A cysteine, the first of an adjacent pair in a loop of the target, lay against the third light-chain loop of the starting antibody Fv. The target was a DUF4952 domain-containing protein from Pseudomonadota, possibly just one domain of it. All structures and binding effects here were computed with a model, and none was measured.

Target sequence: MAHASGAMGRSAAPAPLKFGCADFLSRLHIKPPHVLFIKCELDKGQQGKPLRAVYRVAGAHAAAVEAFFERVANLPHLKKSCCQWDSPPGQFTGDDGRTYMVYMMSAETDVKRRKQWRNIPSFEIVVETLTEDI

Starting design: VH: QVQLVQSGAEVKKPGESLKISCKGSGYTFSDQYIGWVRQKPGKGLEWVGIIDLDKSKARYSPSFQGLVTFSADKSSSTAYLQWSSLQASDTAIYYCARPDPPYPYRILAVWGQGTTVTVSS VL: QSVLTQPPSASGTPGQRVTISCSGGSSSSDLDYVNWYQQLPATAPKLLIYNDNLRPSGVSDRFSGSKSGTSASLAISGLQSVDEADYFCAALDNSLKALLFGGGTKLTVL

Here is the predicted structure of the unmutated complex.
Amino acid sequence: MAHASGAMGRSAAPAPLKFGCADFLSRLHIKPPHVLFIKCELDKGQQGKPLRAVYRVAGAHAAAVEAFFERVANLPHLKKSCCQWDSPPGQFTGDDGRTYMVYMMSAETDVKRRKQWRNIPSFEIVVETLTEDI
Amino acid sequence: QVQLVQSGAEVKKPGESLKISCKGSGYTFSDQYIGWVRQKPGKGLEWVGIIDLDKSKARYSPSFQGLVTFSADKSSSTAYLQWSSLQASDTAIYYCARPDPPYPYRILAVWGQGTTVTVSS
Amino acid sequence: QSVLTQPPSASGTPGQRVTISCSGGSSSSDLDYVNWYQQLPATAPKLLIYNDNLRPSGVSDRFSGSKSGTSASLAISGLQSVDEADYFCAALDNSLKALLFGGGTKLTVL
Repeated sequence: MAHASGAMGRSAAPAPLKFGCADFLSRLHIKPPHVLFIKCELDKGQQGKPLRAVYRVAGAHAAAVEAFFERVANLPHLKKSCCQWDSPPGQFTGDDGRTYMVYMMSAETDVKRRKQWRNIPSFEIVVETLTEDI
Repeated sequence: QVQLVQSGAEVKKPGESLKISCKGSGYTFSDQYIGWVRQKPGKGLEWVGIIDLDKSKARYSPSFQGLVTFSADKSSSTAYLQWSSLQASDTAIYYCARPDPPYPYRILAVWGQGTTVTVSS
Repeated sequence: QSVLTQPPSASGTPGQRVTISCSGGSSSSDLDYVNWYQQLPATAPKLLIYNDNLRPSGVSDRFSGSKSGTSASLAISGLQSVDEADYFCAALDNSLKALLFGGGTKLTVL
């Protein structure tokens, strides 16, 4: 299991929850260039009822964004299968003490080479955190 | 618990039409995909296809292309699977499933209870 | 329609470790990320393992997945009578652009 960081100094203990849906990357000061916040929603239909922040990045900038999340969240390299580029999620602990999962996936595409990602209109980044224990 | 709730069992004759439903219970559809899976009596699972509810686009397994139609009513959080002319070989349990949103094409995370369809003369 | 290859049956006694294999795929040589589903008698399938080896929240750590080359495995440790079920692997077929399931493995707990 991969994680993004360890903390030093003053306690990393999380504050009691007064959080909700937000642009988590901006709030946590880890939003890379060219990543555009689209929306955040509570997904009551999935186990753990996650809060999901959705971002978009153009294919021309996607490799740099992938590399950023590889460093910050141990996001595995994206691999192409039928229909899209994606990978298992990465994970990091925010300064708020919460665990966040990070997903990165392309729009549906026939592009099979990483050097051609600029031809993919967009990639999505999803950052989620659970609101319920299982 | 949040669930996908499917319509009740159907007994039909060959040549008849049928439309079965899959409704999100306890939430609205914020997820834009529903997958469909067939299981014939005593057999394994077969992917029928997937519908993107927001774009009204369907992808069917090659084995089902032209045999079924997916549709949806987003205002009622309901997806539908439809036959214009049932055959005896359509006798099966039909499941709907909500994909894991990051992986709509390969991971079926939440399943409905199934609708049993029996087609016999 | 193509299917992934699984043994039709497997068995074990309570407390043992059992593995179920999954192989095959489209004309592409790679077996993409493999998922596993459990189907208890007369119930809907349930996701057990996704992306080869990850467990959804709420799935016991007695279940684990792995992949090596063109083959994937589901392992069940500490076998219990409630594990008696059908188990299906699934993966995308890149040529067909379709999700494929394995033929299923009926696990019997003796």

Numbering ran sequentially along each chain, with no antibody scheme applied. A script chose the substitutions and made each variant from the best design so far, the incumbent.

The first variant combined heavy-chain R98D and light-chain Y33R. Arg98, in CDR-H3, had formed a salt bridge with target Asp43 and a hydrogen bond to the Gly45 backbone, while Tyr33, in CDR-L1, rested on target Lys79 and Pro88. Relative to the incumbent, the pair greatly weakened the predicted association. No reliable pose emerged. Repulsion was plausible at both sites, with an acid introduced near Asp43 and a base near Lys79.

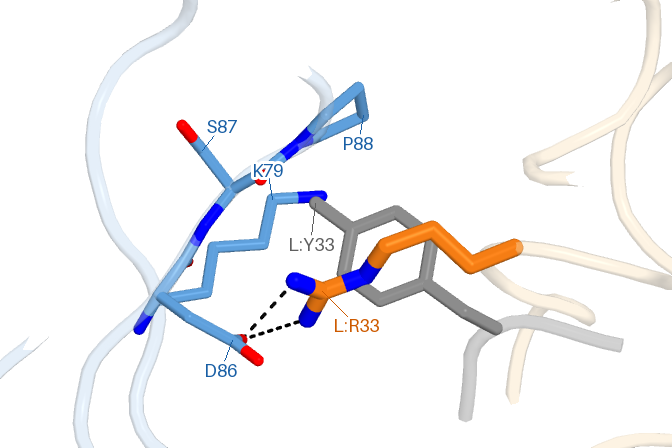
Light-chain Y33R near target Lys79 and Pro88, with the old side chain gray, the new one orange and target residues blue. Each close-up shows one of several predicted models, with close polar atoms joined by dashes; the text counts only contacts that most of the models share.

Light-chain N51G and N94A came next. Asn51, in CDR-L2, had touched target Pro88, and Asn94, in CDR-L3, had lain against Ser81 and Cys82, hydrogen-bonding to the latter's backbone. With both substitutions made, the binder was expected to bind far worse. Gly51 made no stable contact, Ala94 only packed on Cys82, and heavy-chain Pro102 lost its hold on target Gln84 and Met105. The smaller residues probably left the interface less well supported.

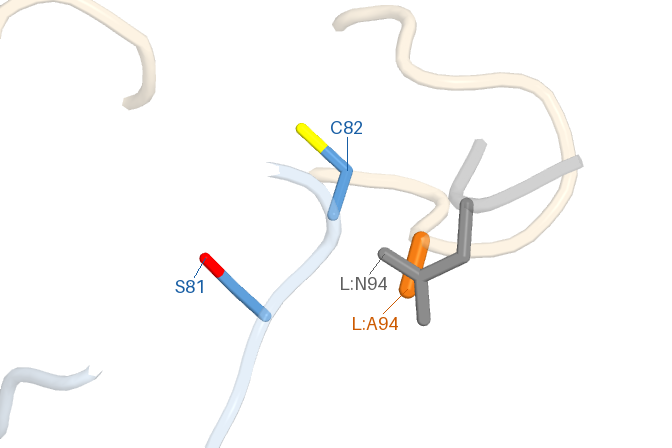
Light-chain N94A beside target Ser81 and Cys82.

Heavy-chain P101L was paired with light-chain L92N. Pro101 had sat against target Gln46 and Arg52, and Leu92 against Cys82. By the model's reckoning, this variant bound about as well as the incumbent, which was retained. Asn92 still met Cys82, but Leu101 only grazed Arg52, and heavy-chain Arg98 lost its salt bridge. New contacts from CDR-H1 to target Glu41 and Asp43 may have compensated.

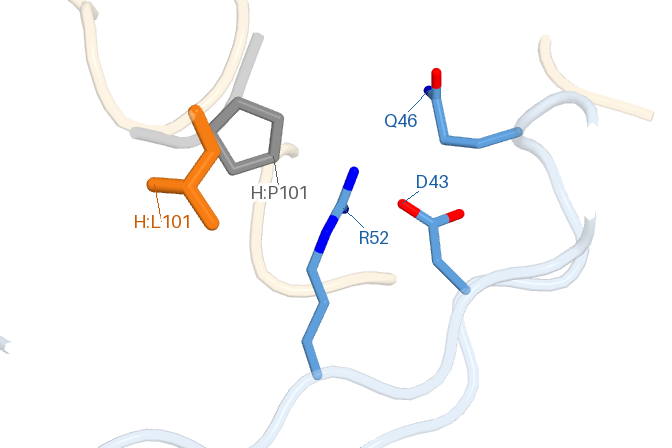
Heavy-chain P101L with target Asp43, Gln46 and Arg52.

Heavy-chain Y103D and P104S altered the middle of CDR-H3. The binder's Tyr103 had packed against target Asp86, Ser87 and Tyr103 and hydrogen-bonded to the Ser87 backbone, whereas Pro104 merely brushed Gln84. Grafting these onto the incumbent sharply loosened its predicted grip. The variant could not be placed with confidence. Losing the ring and putting an acid near Asp86 were likely costs, and serine may also have made the loop more flexible.

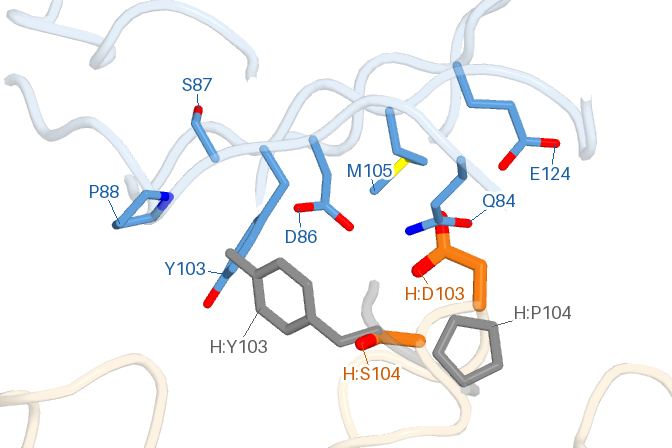
Heavy-chain Y103D and P104S, laid onto the earlier pose, near target Gln84, Asp86, Ser87 and Tyr103.

Heavy-chain R106F replaced an arginine paired with target Asp86, and light-chain N51D replaced the asparagine on Pro88. They yielded a binder predicted to grip much less firmly than the incumbent. Its pose was unresolved. Phenylalanine could not form the salt bridge, and aspartate brought negative charge toward the same target loop, so either could have been responsible.

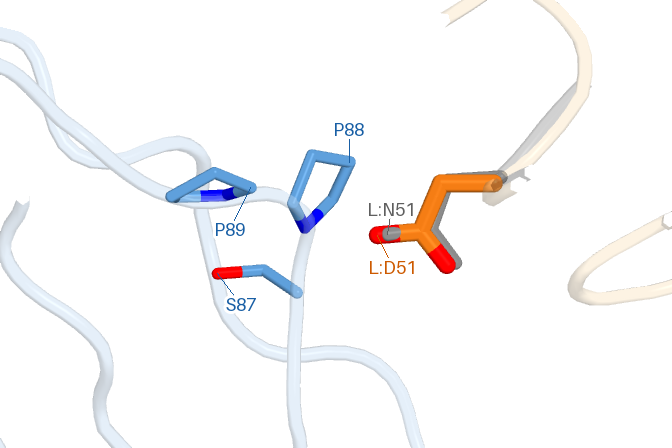
Light-chain N51D, laid onto the earlier pose, beside target Ser87, Pro88 and Pro89.

Heavy-chain Y103E and Y105F changed the tyrosine on target Asp86 and Ser87 and another that touched Cys83 and hydrogen-bonded to Glu108. The modelled association was far weaker than the incumbent's, and no dependable pose was found. Trading a ring for an acid near Asp86 again seemed the likelier cause, since Y105F removed only a hydroxyl.

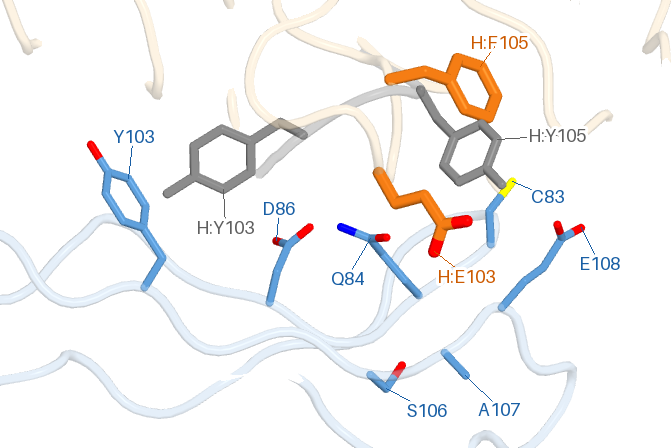
Heavy-chain Y103E and Y105F, laid onto the earlier pose, with target Cys83, Asp86, Tyr103 and Glu108.

In CDR-H1, heavy-chain D31L and Q32Y replaced an aspartate that skimmed target Gln46 and a glutamine with no stable contact. With these in place, binding was predicted to be much worse. The pose moved, with Tyr32 hydrogen-bonding to target Asp43 and Leu31 only just reaching Lys39 and Glu41. Heavy-chain Pro102 lost its backbone bond to Gln84, and light-chain Tyr33 left Lys79. This mix of gains and losses did not clearly explain the drop.

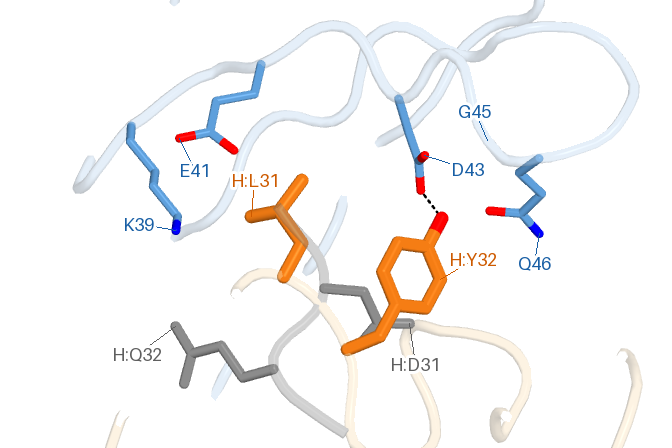
Heavy-chain Q32Y and D31L with target Lys39, Glu41, Asp43 and Gln46.

Heavy-chain P104L was combined with light-chain K97R. Pro104 had scarcely met target Gln84, while Lys97 had touched Cys82 and formed a salt bridge with Asp110. The model judged this variant roughly as good a binder as the incumbent, and it was not adopted. In a shifted pose, Arg97 kept the bridge, reached Cys83 and bonded to the Cys82 backbone, and Leu104 lay on Asp86 and Met105. Contacts lost at target Lys44 and Gly45 perhaps offset these additions.

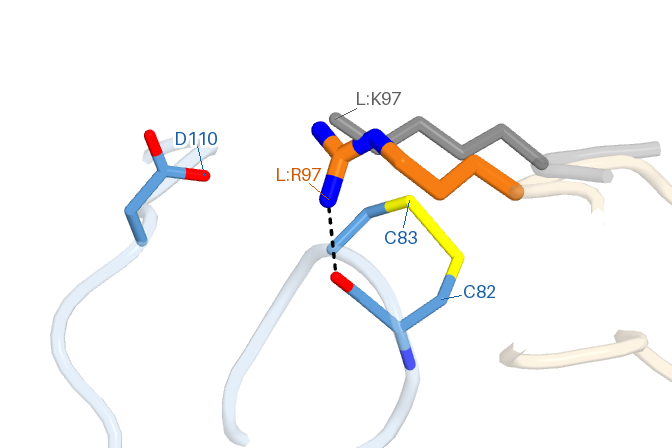
Light-chain K97R with target Cys82, Cys83 and Asp110.

Heavy-chain D31L, R98W and Y103S were made together with light-chain L54K. The old residues had respectively grazed target Gln46, paired with Asp43, covered Asp86 and Ser87, and touched Pro89. Adding the set to the incumbent severely loosened its computed grip, leaving no trustworthy pose. A salt-bridging arginine, an aromatic ring and a hydrophobic partner for proline had gone at once, so the cost could not be apportioned.

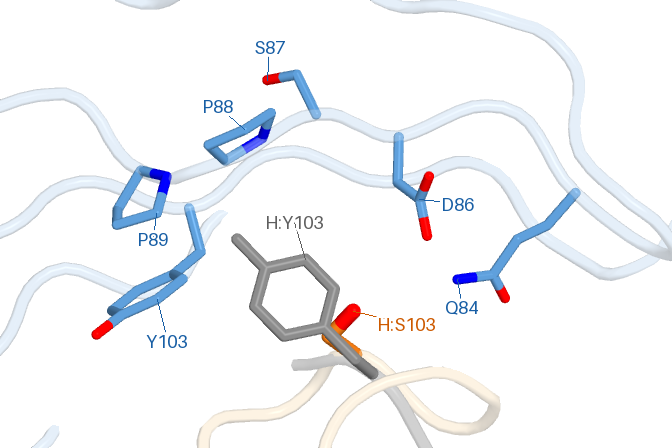
Heavy-chain Y103S near target Asp86, Ser87 and Tyr103.

Another variant joined heavy-chain P99I and Y105G to light-chain Y33R and D93E. The Pro99 backbone had bonded to target Gln46, Tyr105 had met Cys83 and Glu108, Tyr33 had rested on Lys79 and Pro88, and Asp93 had brushed Cys82. The resulting binder was predicted to hold the target far less firmly. No credible pose remained, plausibly because aromatic packing had been removed from both chains.

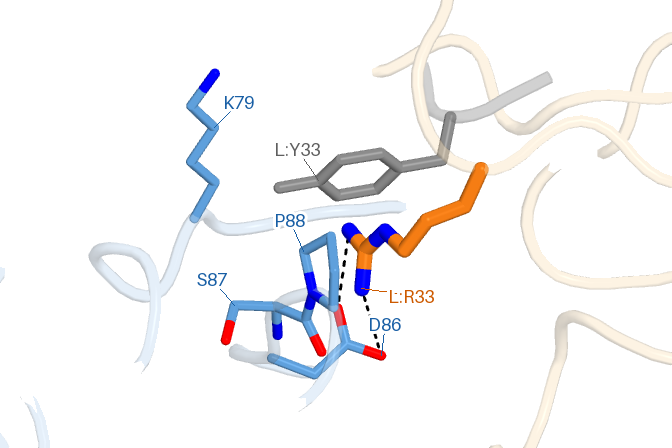
Light-chain Y33R with target Lys79, Asp86, Ser87 and Pro88.

Heavy-chain Y103M returned to the tyrosine against target Asp86, Ser87 and Tyr103, while light-chain D93T changed the aspartate at the fringe of Cys82. Relative to the incumbent, they greatly weakened the predicted association, and the pose was again uncertain. Methionine was bulky and uncharged, so repulsion could not account for every result at this position. A need for tyrosine's ring or hydroxyl fitted them all, although no substitution there was tested alone.

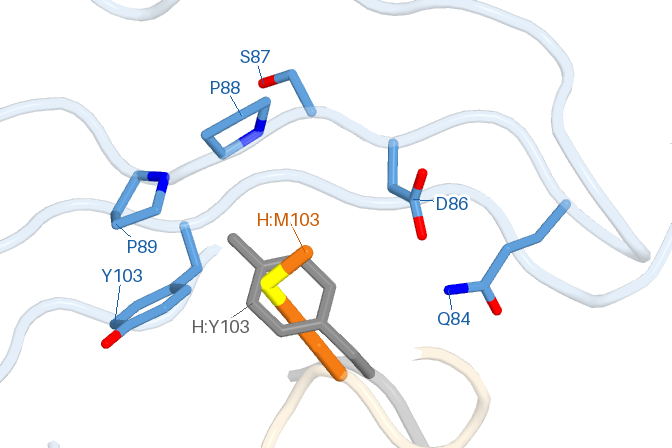
Heavy-chain Y103M near target Gln84, Asp86, Ser87 and Tyr103.

Heavy-chain I34M and Y105F changed an isoleucine with no stable target contact and the tyrosine that touched Cys83 and bonded to Glu108. With both made, the binder was expected to bind better, and it became the incumbent. Phe105 packed on Cys83, Gln84 and Glu108, while Met34 stayed off the target. The pose shifted, and heavy-chain Gln3 and Thr28 gained hydrogen bonds to target Asp43 and Glu41. The hydroxyl at 105 thus appeared dispensable, pointing to Y103E in the earlier pairing, but Met34 may have shared the credit by adjusting the fold.

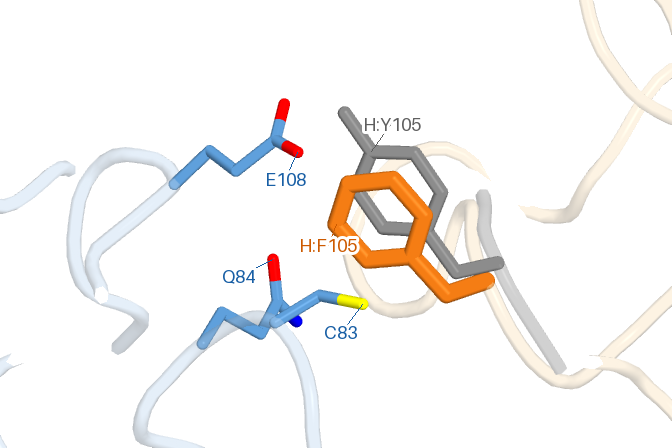
Heavy-chain Y105F with target Cys83, Gln84 and Glu108.

On this background, heavy-chain T28E and P104Q replaced the threonine now bonded to target Glu41 and the proline at the edge of Gln84. The model rated the variant a much weaker binder than the incumbent and gave it no firm pose. Glu28 may have been repelled by Glu41. Proline at 104 had not seemed essential, given the leucine variant, though glutamine could have suited the position less well.

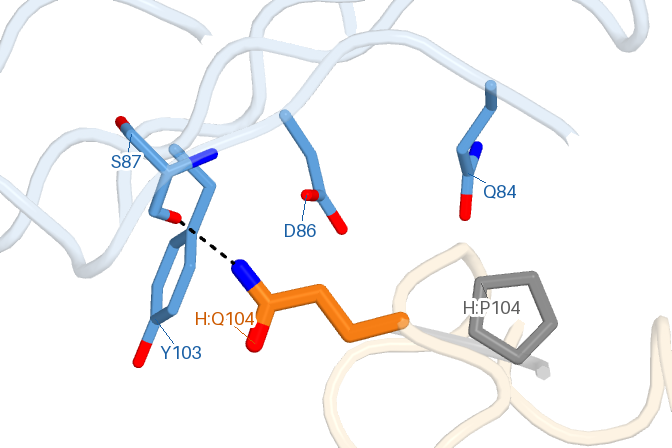
Heavy-chain P104Q near target Gln84, Asp86, Ser87 and Tyr103.

Heavy-chain F105W and light-chain Y33H exchanged the rings lying on target Cys83, Gln84 and Glu108 and on Lys79 and Pro88, respectively. Grafted onto the incumbent, they loosened its predicted grip by a large margin. Trp105 kept the same neighbours, His33 touched Ser87 and Pro88 but not Lys79, and the bonds from heavy-chain Gln3 and Thr28 disappeared. Ring size may have mattered at either site, but the contacts explained little of so large a loss.

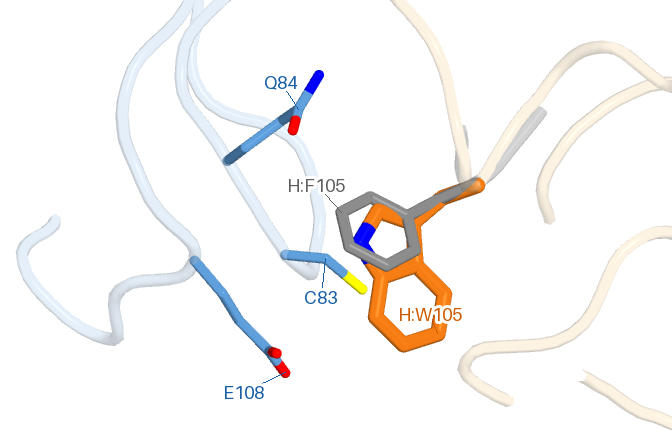
Heavy-chain F105W against target Cys83, Gln84 and Glu108.

Light-chain L92Y and K97F replaced two residues on target Cys82, the lysine also being paired with Asp110. They produced a binder computed to grip far less firmly than the incumbent. The pose changed, with Tyr92 bonding to the Cys82 backbone and Phe97 lying against Lys112. The lost salt bridge was a likely contributor, since arginine had preserved it without a predicted penalty, though the bulk of Tyr92 may also have displaced the binder.

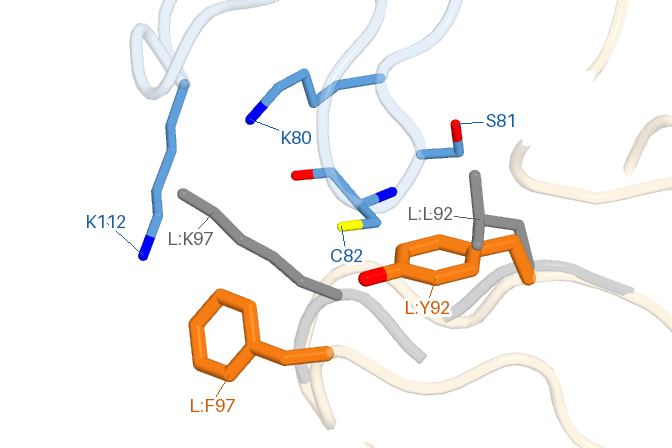
Light-chain L92Y and K97F with target Ser81, Cys82 and Lys112, the old binder laid onto the new pose.

Heavy-chain Q32Y, A58T, P102Y and A109E were introduced together. Only Pro102 had made stable contacts, touching target Tyr103 and Met105 and bonding through its backbone to Gln84. The set strengthened the predicted association relative to the incumbent and was carried forward. In an altered pose, Tyr102 kept those contacts, extended over Arg52 and Val126, and hydrogen-bonded to Arg52 and Glu128. Tyr32 bonded to Asp43 and Gln46, Glu109 bonded to Gln46, and Thr58 stayed clear of the target.

Tyrosine plausibly suited position 102 because its ring covered a hydrophobic strand surface while its hydroxyl reached the charged rim. No substitution was isolated, however, and Q32Y had earlier appeared in a variant with much weaker predicted binding.

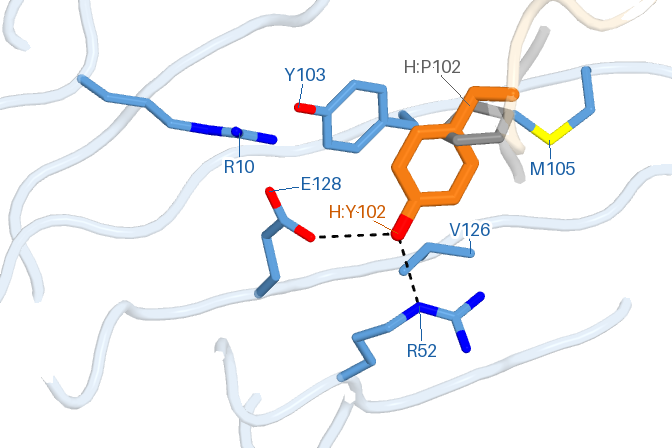
Heavy-chain P102Y with target Arg52, Tyr103, Met105, Val126 and Glu128.

Heavy-chain G26Y, Y102W and R106P were combined with light-chain L54I. Gly26 had skimmed target Lys44 and Gly45, Tyr102 had bonded to Arg52 and Glu128, Arg106 had paired with Asp86, and Leu54 had touched Pro89. With these changes, binding was expected to be far worse, and no pose was convincing. Tryptophan lacked the hydroxyl, and proline removed the salt bridge and may have distorted CDR-H3.

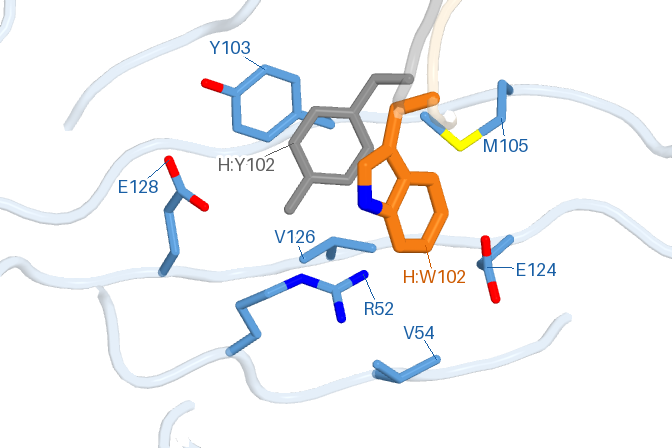
Heavy-chain Y102W, laid onto the earlier pose, near target Arg52, Met105, Val126 and Glu128.

The best design overall carried heavy-chain Q32Y, I34M, A58T, P102Y, Y105F and A109E, with the light chain unchanged. It had a confidently modelled interface and was predicted to bind far better than the start.

Final design: VH: QVQLVQSGAEVKKPGESLKISCKGSGYTFSDYYMGWVRQKPGKGLEWVGIIDLDKSKTRYSPSFQGLVTFSADKSSSTAYLQWSSLQASDTAIYYCARPDPYYPFRILEVWGQGTTVTVSS VL: QSVLTQPPSASGTPGQRVTISCSGGSSSSDLDYVNWYQQLPATAPKLLIYNDNLRPSGVSDRFSGSKSGTSASLAISGLQSVDEADYFCAALDNSLKALLFGGGTKLTVL

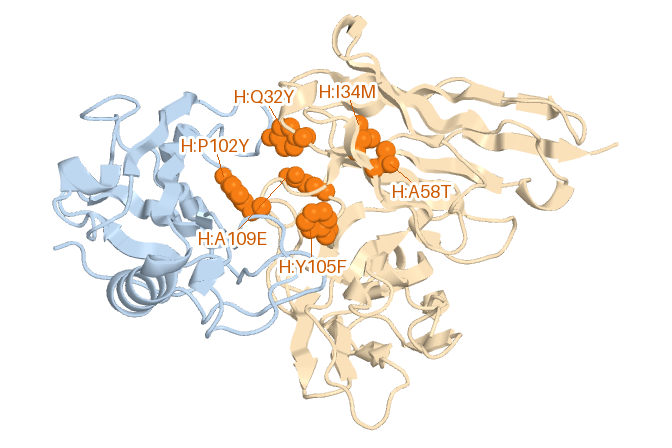
The final complex, with the target pale blue, the binder pale orange and side chains that differ from the start as orange spheres.

The predictions favored an aromatic CDR-H3, though every inference rested on combined substitutions. Heavy-chain Tyr102 covered the target's strands and bonded to Arg52 and Glu128, Tyr103 lay on Asp86 and Ser87, and Phe105 lay on Cys83 and Gln84. Positive side chains faced the target's acids, with heavy-chain Arg106 at Asp86, heavy-chain Arg59 at Glu108 and light-chain Lys97 at Asp110, where arginine also appeared acceptable. Hydrogen-bonding groups at heavy-chain 32, 98 and 109 held the target loop from Asp43 to Gln46. Light-chain Tyr33, Asn51 and Leu54 covered target Pro88 and Pro89, and Asn94 held Cys82.

The predictions disfavored variants that placed acids near target Glu41, Asp43 or Asp86, removed the positive charge at heavy-chain 106 or light-chain 97, put tryptophan at heavy-chain 102 or 105, or replaced heavy-chain Tyr103 or light-chain Tyr33.